# Sequence changes in a minibinder against a DinB-like domain-containing protein

The target is a DinB-like domain-containing protein from a bacterial candidate phylum.

Target sequence: MKSIPFWQEQATLTSLQDVMFDLQKTAPESTWATRSLGWTTQAIAELTDAGFTQWWYVPAFPVSALQTLVLPEHRHLVSEVLPAPLFGDGTTGTKAVETYKAQRDSYVPECMNLIASLEESIRTQGFTTSLTLKWENEMASHIDGLHRIIALLSTYSATHNPTTVPTYIVCKNA

Starting binder sequence: SNISQLLKALQSIVQNQGSELSDDYYDANRDDFETFRDVVRDIKSSGGEPSDADVVEIARAFFKVFRIIQRYQEEEERRRR

Structure prediction before any mutation:
């Protein structure tokens, strides 16, 4: 018997249009949010073609579960300044936080400045947005919110707060 | 409806950021901008609840226009340096 995902008991089914509407709400906040929306909409389209069409809303996804989250390769979005990837494909949330902390006190490109700003915002105002993840084979991976995930985990490791975040999760149809 | 608000929000992003393009850059990419506009119009005119296919279609059309705008912004940033 296959195990039920640990997050599913609290989750409710939602629609792709609700996910997309929530994603677009952050685009006016910064150039980085607009750029993230563009890449995320394409990633969602590709996942839909691959059969990931069952969307769940998880109001209280545990932040500790993000430590083992699989992250795609991350390059600085202003690639002309930092053409090499920030970290390789397949890195985890823990590894990404370690990389961020190791570089934070040196020259910090626009991505590192964004993460630092989000970290401060989380400490003072809490986490006010949702994450977007893929769930496959009992493993979560990132679709949207990479900078927020790193900032969130960094804050969580230091303060043990917040303990949960609202999250959208897409699965393959049964 | 969420689809109507989503379409309006995506149109607003494209219009606001696309207005920064030079006329020549826009003209070179006119087909993609017109495709996005036409997809939005077609989904609005259907009148019913959108399918997942409709949402994917607008996501793809938006991505193409977004990439054009992003490349223009990167080229302009490089020229200013």
């Amino acid at each position: 018997m296959k195990s039920i995902p640990f997050w599913q008991e609290q989750a409710t089914l939602t629609s792709l249009q609700d996910v997309m509407f929530d994603l677009q709400k952050t685009a006016p906040e910064s150039t980085w949010a607009t750029r993230s929306l563009g890449w995320t909409t394409q990633a969602i389209a590709e996942l839909t073609d691959a059969g990931f069409t069952q969307w769940w809303y998880v109001p209280a996804f545990p932040v500790s579960a993000l430590q083992t989250l699989v992250l795609p390769e991350h390059r600085h979005l202003v690639s002309e300044v930092l053409p090499a990837p920030l970290f390789g494909d397949g890195t985890t949330g823990t590894k990404a936080v370690e990389t961020y902390k190791a570089q934070r006190d040196s020259y910090v490109p626009e991505c590192m400045n964004l993460i630092a700003s989000l970290e401060e915002s989380i400490r003072t105002q809490g986490f006010t947005t949702s994450l977007t993840l893929k769930w496959e084979n009992e493993m979560a991976s990132h679709i949207d919110g990479l900078h927020r995930i790193i900032a969130l985990l960094s804050t969580y490791s230091a303060t043990h707060n917040p303990t949960t975040v609202p999250t959208y999760i897409v699965c393959k149809n049964a | 409806s969420n689809i109507s608000q989503l379409l309006k929000a995506l149109q607003s992003i494209v219009q606001n950021q696309g207005s920064e393009l030079s006329d020549d850059y826009y003209d070179a990419n006119r087909d993609d901008f017109e495709t996005f506009r036409d997809v939005v119009r077609d989904i609005k005119s259907s009148g019913g609840e959108p399918s997942d296919a409709d949402v994917v279609e607008i996501a793809r059309a938006f991505f193409k226009v977004f990439r054009i705008i992003q490349r223009y912004q990167e080229e302009e940033e490089r020229r200013r340096r």

Both the structures and the outcomes described here are computed by a structure prediction model, and no experiment has tested them.

## 1. Q73M

The template, meaning the best design so far, is at this point the starting design. The first mutant replaces Q73, in the third helix of the binder, where the glutamine makes only a faint contact with R35 of the target. The change to methionine leaves a binder of predicted strength equal to the template, which is kept as it is. M73 has no lasting contact with the target. The likely reason for the small effect is that the glutamine contributes little here, so there is little to lose.

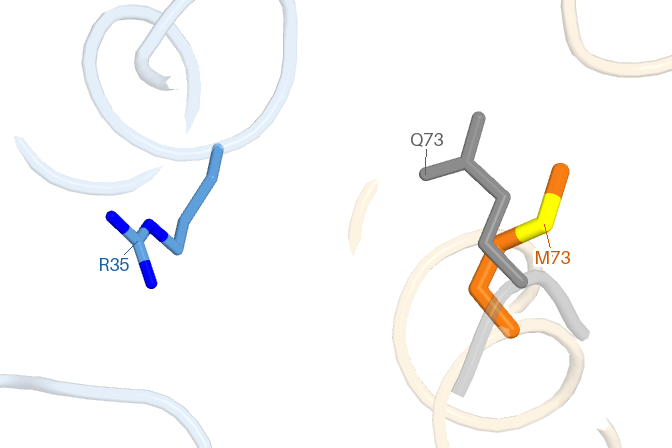
Close-up of Q73M, with the old side chain in gray, the new one in orange and the target's R35 in blue. In every panel, a dashed line is a polar contact in that particular model; the discussion ignores those that don't recur across predictions.

## 2. Q5Y

Q5 sits in the first helix of the binder and lies against F21 of the target. This mutant puts a tyrosine in its place. Once Q5Y is in the sequence, affinity is predicted to be unchanged, and the template stays the same. Y5 still rests on F21, and elsewhere F62 of the binder gains a contact with the target's G38. An aromatic ring is a natural partner for a phenylalanine, but the glutamine already covers the same residue, which may be why the exchange brings no gain.

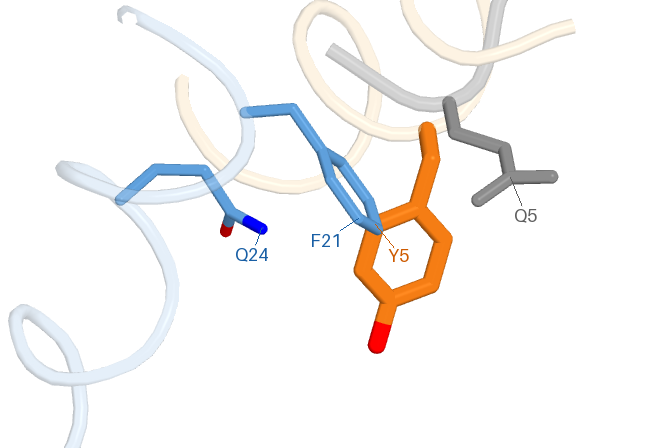
Close-up of Q5Y, with F21 and Q24 of the target drawn.

## 3. L6E

One position along the first helix, L6 of the binder reaches three target residues, M20, F21 and Q24. The change to glutamate swaps a greasy side chain for a charged one of similar length. Versus the template, the L6E mutant is probably a much weaker binder, and it is not carried forward. The model no longer places the mutant reliably, so no new contacts can be read. The probable cause is the cost of pressing a negative charge against the nonpolar M20 and F21.

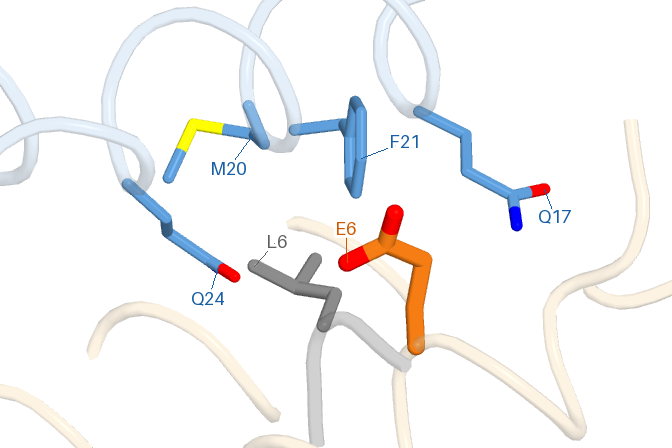
Close-up of L6E, with Q17, M20, F21 and Q24 of the target drawn.

## 4. Q73E

Here a second change at Q73 is examined, this time to glutamate; the glutamine in the template has only its slight contact with the target's R35. Binding to the target is predicted to be unaffected by it, and the template does not change. E73 touches R35 as lightly as the glutamine does, while the neighboring E74 picks up a contact with V78 of the target. A negative charge near an arginine could in principle attract it, but no salt bridge appears in the model, which fits the flat result.

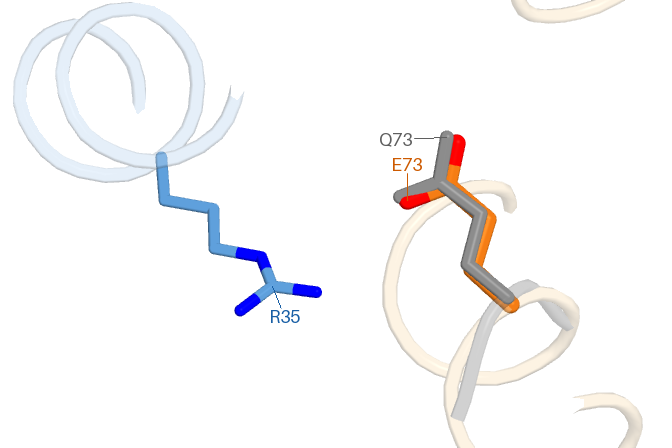
Close-up of Q73E, with R35 of the target drawn.

## 5. P50Q

P50 belongs to the loop that leads into the third helix of the binder, and it sits against Q17 of the target. The mutant carries glutamine instead. What P50Q does to predicted binding, relative to the template, is essentially nothing, and the proline stays. Q50 has a looser hold on the target's Q17, but I3 of the binder now contacts that same residue, and the binder's own Q17 meets T34 of the target. These new contacts may make up for the weaker one in the loop.

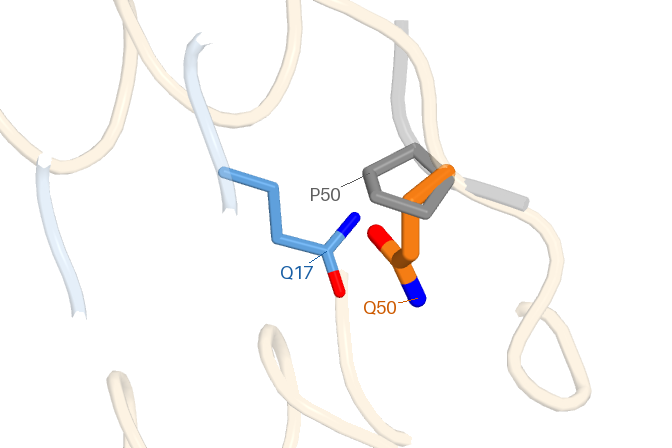
Close-up of P50Q, with Q17 of the target drawn.

## 6. V56S

V56, in the third helix of the binder, fits against A45 and T48 of the target. The change to serine makes this side chain smaller and more polar. The effect of V56S on target engagement is predicted to be a reduction relative to the template, so the valine is retained. No trustworthy arrangement of the mutant emerges from the model, and the new contacts remain unknown. Serine probably fills the space beside A45 less well and offers less nonpolar surface.

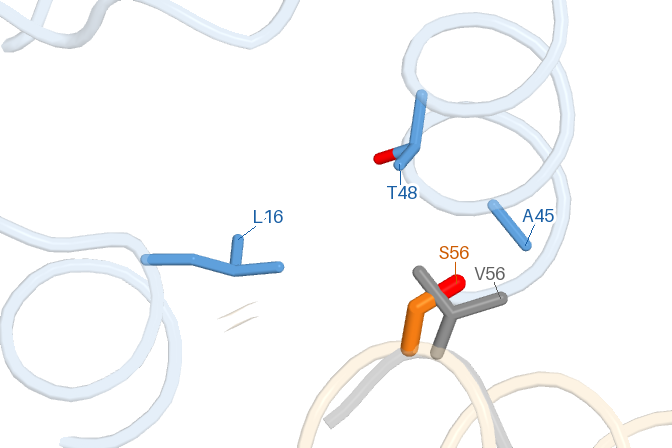
Close-up of V56S, with L16, A45 and T48 of the target drawn.

## 7. A9T

A9 lies in the first helix of the binder and touches Q24 of the target through its small methyl side chain. The mutant has threonine at this position. The change leaves what is predicted to be a stronger binder, and A9T is carried into the template. T9 keeps the contact with Q24 and adds a hydrogen bond to it. Further away, I13 reaches T34, D52 hydrogen-bonds to the backbone of L16, and F62 moves its contact from L37 to T41. Threonine likely suits this spot because it is larger than alanine and can also hydrogen-bond to a polar neighbor.

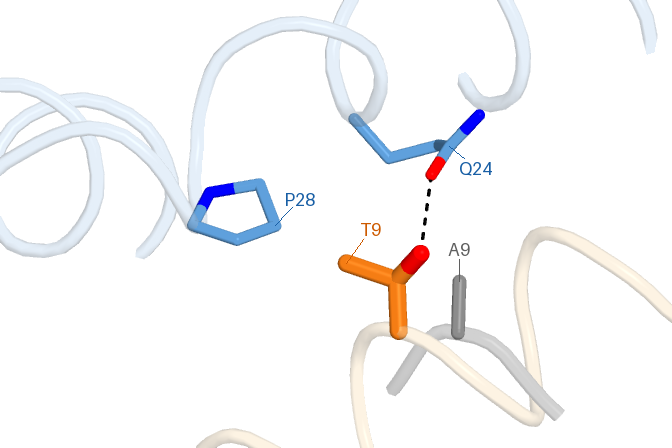
Close-up of A9T, with Q24 and P28 of the target drawn.

## 8. D52L

D52 is near the start of the third helix of the binder. In the template, which now contains T9, it lies against L16 of the target and its side chain hydrogen-bonds to the backbone of that residue. The mutant exchanges it for leucine. Once D52L is in the sequence, affinity is predicted to be lower, and the aspartate stays. L52 contacts L16, T48 and T53, yet the hydrogen bond is gone, as are the contacts of F62 with T41 and of E74 with L77. The extra nonpolar contact apparently does not repay the loss of a polar side chain that can hydrogen-bond.

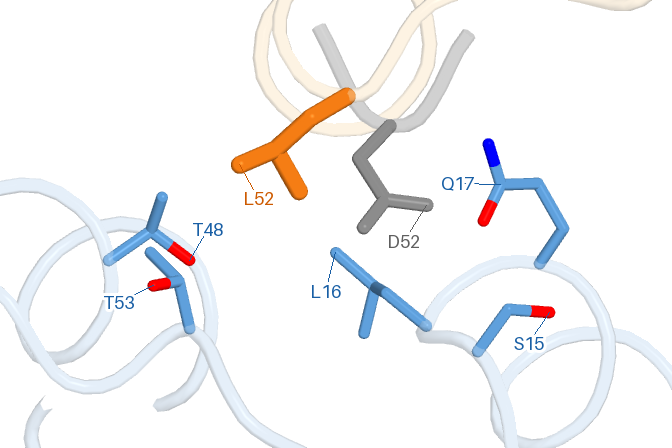
Close-up of D52L, with S15, L16, Q17, T48 and T53 of the target drawn.

## 9. F62Y

F62, in the middle of the third helix of the binder, packs against T41 of the target. The change to tyrosine keeps the aromatic ring and adds a hydroxyl group. Versus the template, the F62Y mutant is probably the stronger binder, and it becomes the new template, now with both T9 and Y62. Y62 keeps the contact with T41, while D52 gains contact with S15 and a hydrogen bond to the backbone of Q17. No new contact is seen at position 62 itself, so the benefit may come through these shifts at D52, though the model does not show how the two are linked.

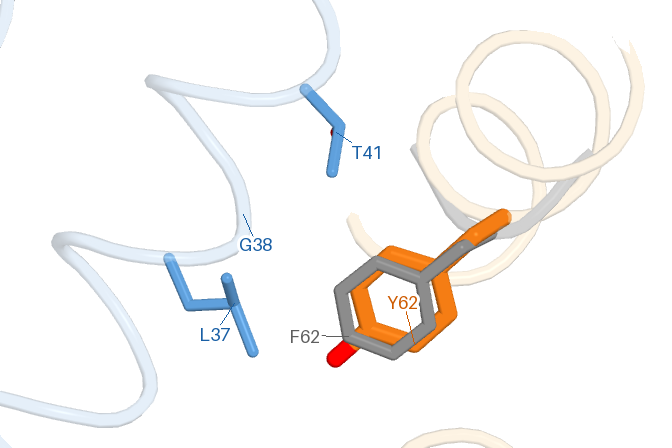
Close-up of F62Y, with L37, G38 and T41 of the target drawn.

## 10. V55Q

Here the change of V55 to glutamine is examined. The valine, in the third helix of the binder, sits among L16, Q17 and M20 of the target. Binding to the target is predicted to be greatly diminished by the change, and V55 is kept. The mutant has no dependable modelled position, so its contacts cannot be described. A likely reason is that glutamine places a polar group where the valine meets the nonpolar side chains of L16 and M20.

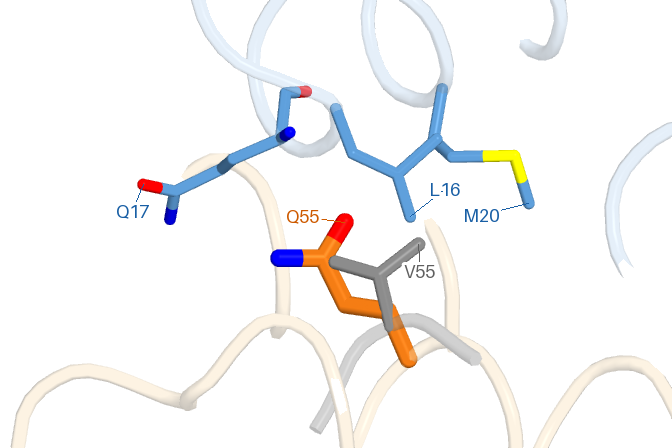
Close-up of V55Q, with L16, Q17 and M20 of the target drawn.

## 11. Q5E

This mutant returns to Q5 in the first helix of the binder, which covers F21 of the target, and introduces glutamate. What Q5E does to predicted binding, relative to the template, is essentially nothing, and the glutamine remains. E5 lies against F21 just as Q5 does. The two side chains are nearly the same size, and the added charge seems to be tolerated, perhaps because this position is not fully enclosed.

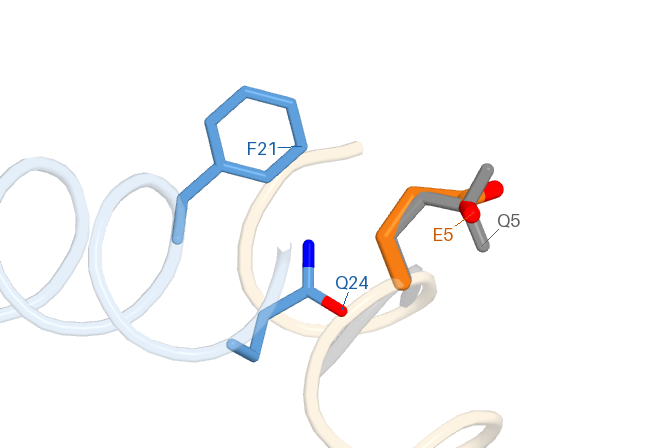
Close-up of Q5E, with F21 and Q24 of the target drawn.

## 12. Y62V

Y62, now part of the template, packs against T41 of the target from the third helix of the binder. The change to valine removes the aromatic ring and leaves a short, branched side chain. The effect of Y62V on target engagement is predicted to be a large reduction relative to the template, and Y62 stays. The model offers no pose that can be relied on. Valine is probably too small to fill the space that an aromatic side chain occupies here.

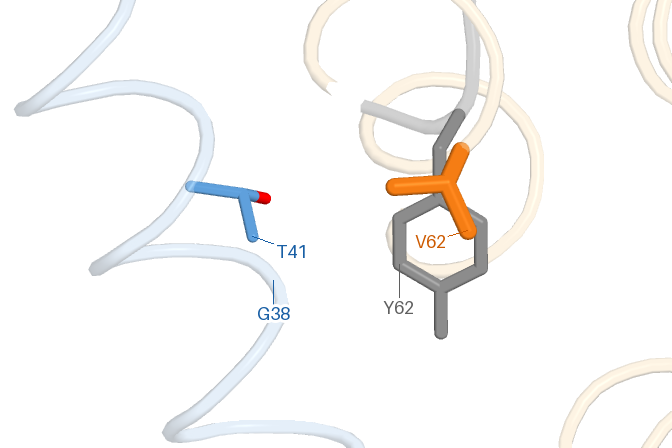
Close-up of Y62V, with G38 and T41 of the target drawn.

## 13. N2H

N2 is close to the start of the first helix of the binder, where it hydrogen-bonds to D18 of the target and lies against F21. The mutant carries histidine in its place. The change leaves a binder predicted to be as good as the template, which is not altered. H2 reproduces both contacts, the hydrogen bond to D18 and the packing on F21. Both side chains are polar and able to hydrogen-bond, which likely explains why they are interchangeable here.

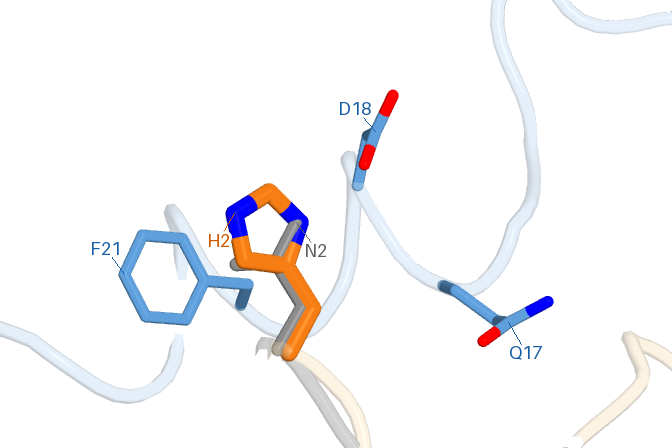
Close-up of N2H, with Q17, D18 and F21 of the target drawn.

## 14. F66K

F66, one turn beyond Y62 in the third helix of the binder, rests against R35, G38 and W39 of the target. The mutant has lysine at this position. Once F66K is in the sequence, affinity is predicted to be far lower, and the phenylalanine is retained. The modelled complex is too uncertain to show where K66 goes. The loss of the aromatic ring that faces W39 is the probable cause.

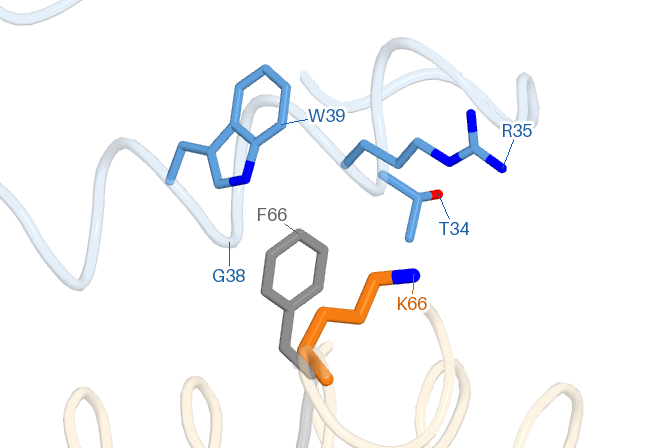
Close-up of F66K, with T34, R35, G38 and W39 of the target drawn.

## 15. T9S

T9, the threonine already in the template, packs on Q24 of the target and hydrogen-bonds to it. The change to serine keeps the hydroxyl group and removes a methyl group. Versus the template, the T9S mutant is probably a much weaker binder, and T9 stays. S9 retains both contacts with Q24. Elsewhere I13 loses T34, D52 loses S15, and the backbone hydrogen bond to Q17 passes from P50 to I3. The missing methyl group may matter, but the contacts do not explain so large a drop.

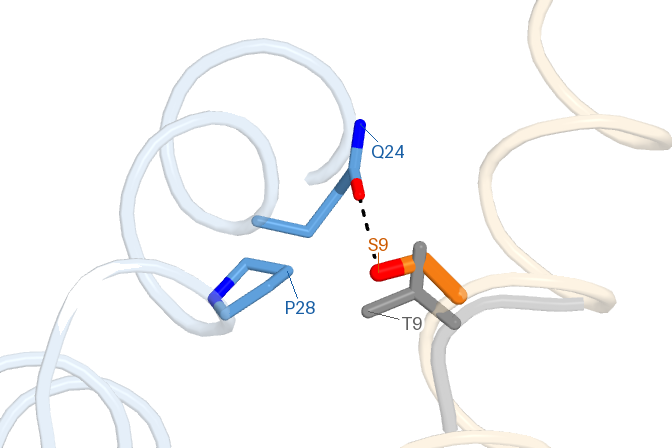
Close-up of T9S, with Q24 and P28 of the target drawn.

## 16. F66L

Here F66 is examined again, with leucine replacing the phenylalanine that covers R35, G38 and W39 of the target. Binding to the target is predicted to be strongly diminished by it, and the template is unchanged. L66 touches only T34. V56 gains A45 and Q70 gains R35, but D52 loses its contact with S15 and its hydrogen bonds to the backbone of L16 and Q17. Leucine is nonpolar too, so the absence of an aromatic ring is the likelier reason.

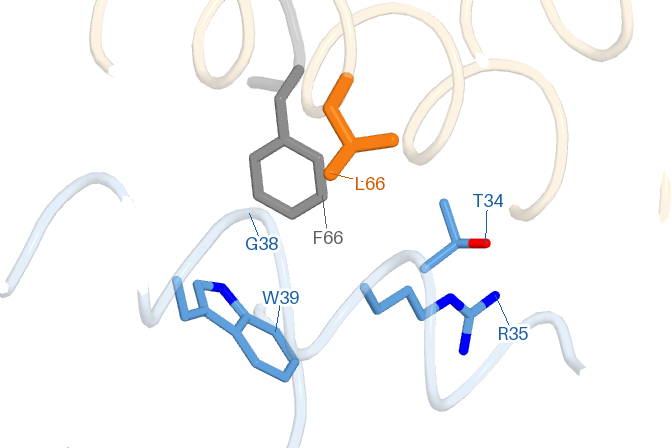
Close-up of F66L, with T34, R35, G38 and W39 of the target drawn.

## 17. P50A

In the current template, the backbone of the loop residue P50 hydrogen-bonds to Q17 of the target. This mutant replaces the proline with alanine. What P50A does to predicted binding, relative to the template, is essentially nothing, and P50 is kept. A50 only grazes Q17, and D52 loses S15 and its hydrogen bond to the backbone of Q17. In return, N2 and I3 both pack on Q17, and the backbone of I3 hydrogen-bonds to it. The gains and losses around Q17 may roughly cancel.

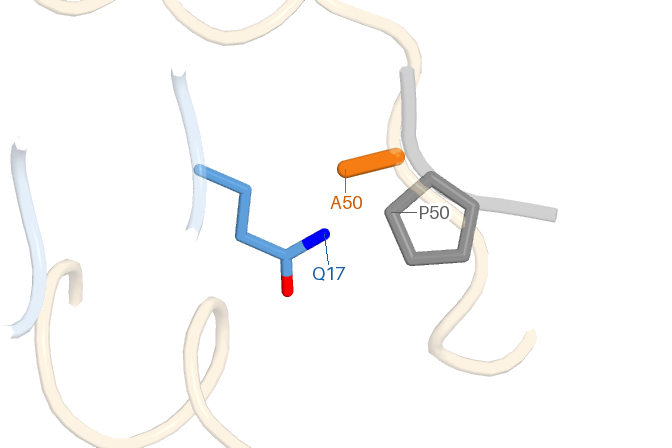
Close-up of P50A, with Q17 of the target drawn.

## 18. R67W

R67, next to F66 in the third helix of the binder, lies against W39 of the target. The change to tryptophan trades a positive charge for a large aromatic surface. The effect of R67W on target engagement is predicted to be negligible relative to the template, and the arginine stays. W67 contacts W39 and V78. T9 also reaches P28, Q70 hydrogen-bonds to R35, and E74 hydrogen-bonds to the backbone of V78. The contacts do not explain why these additions bring no predicted gain.

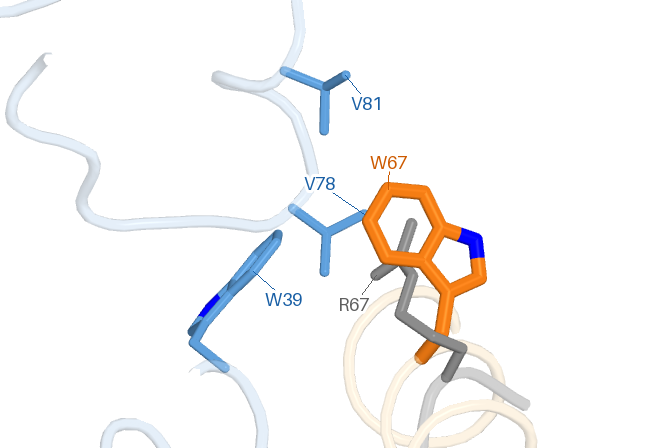
Close-up of R67W, with W39, V78 and V81 of the target drawn.

## The final design

The overall best is the template with two changes from the starting design, A9T and F62Y. It is predicted to bind far more strongly than the start, and the model is confident in its interface.

Final binder sequence: SNISQLLKTLQSIVQNQGSELSDDYYDANRDDFETFRDVVRDIKSSGGEPSDADVVEIARAYFKVFRIIQRYQEEEERRRR

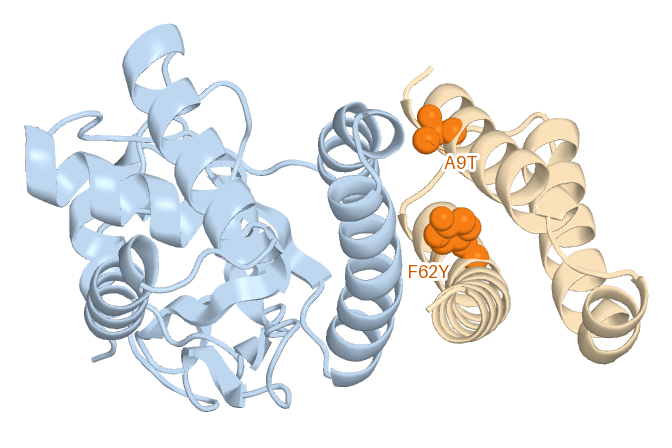
The whole final complex, with the target in pale blue, the binder in pale orange and the side chains that differ from the start shown as orange spheres.

## What this target wants from a binder

The predictions favor a binder that lays two helices against the target's helical surface, with nonpolar side chains at the center. L6 and V55 meet the region around L16, M20 and F21, and a charged or polar replacement there is predicted to be very costly. V56, beside A45 and T48, also appears to need a nonpolar side chain, since serine is predicted to weaken binding.

The third helix favors aromatic residues at two positions. At 66, facing G38 and W39, phenylalanine is preferred, and neither lysine nor leucine replaces it. At 62, against T41, tyrosine is favored over phenylalanine, and valine is predicted to be far worse.

Polar groups help in particular places. Position 9 favors threonine over both alanine and serine, so a hydrogen bond to Q24 does not seem to be enough by itself. Position 52 favors aspartate, which can hydrogen-bond to the target's backbone, over leucine.

Other positions are more forgiving. Positions 2, 5, 50, 67 and 73 accept the replacements tried with little predicted effect, so they offer room for other design needs but little sign of added affinity. What the predictions advise against is placing charge or polarity in the nonpolar center, removing the aromatic rings at 62 and 66, and assuming that more contacts always mean tighter binding.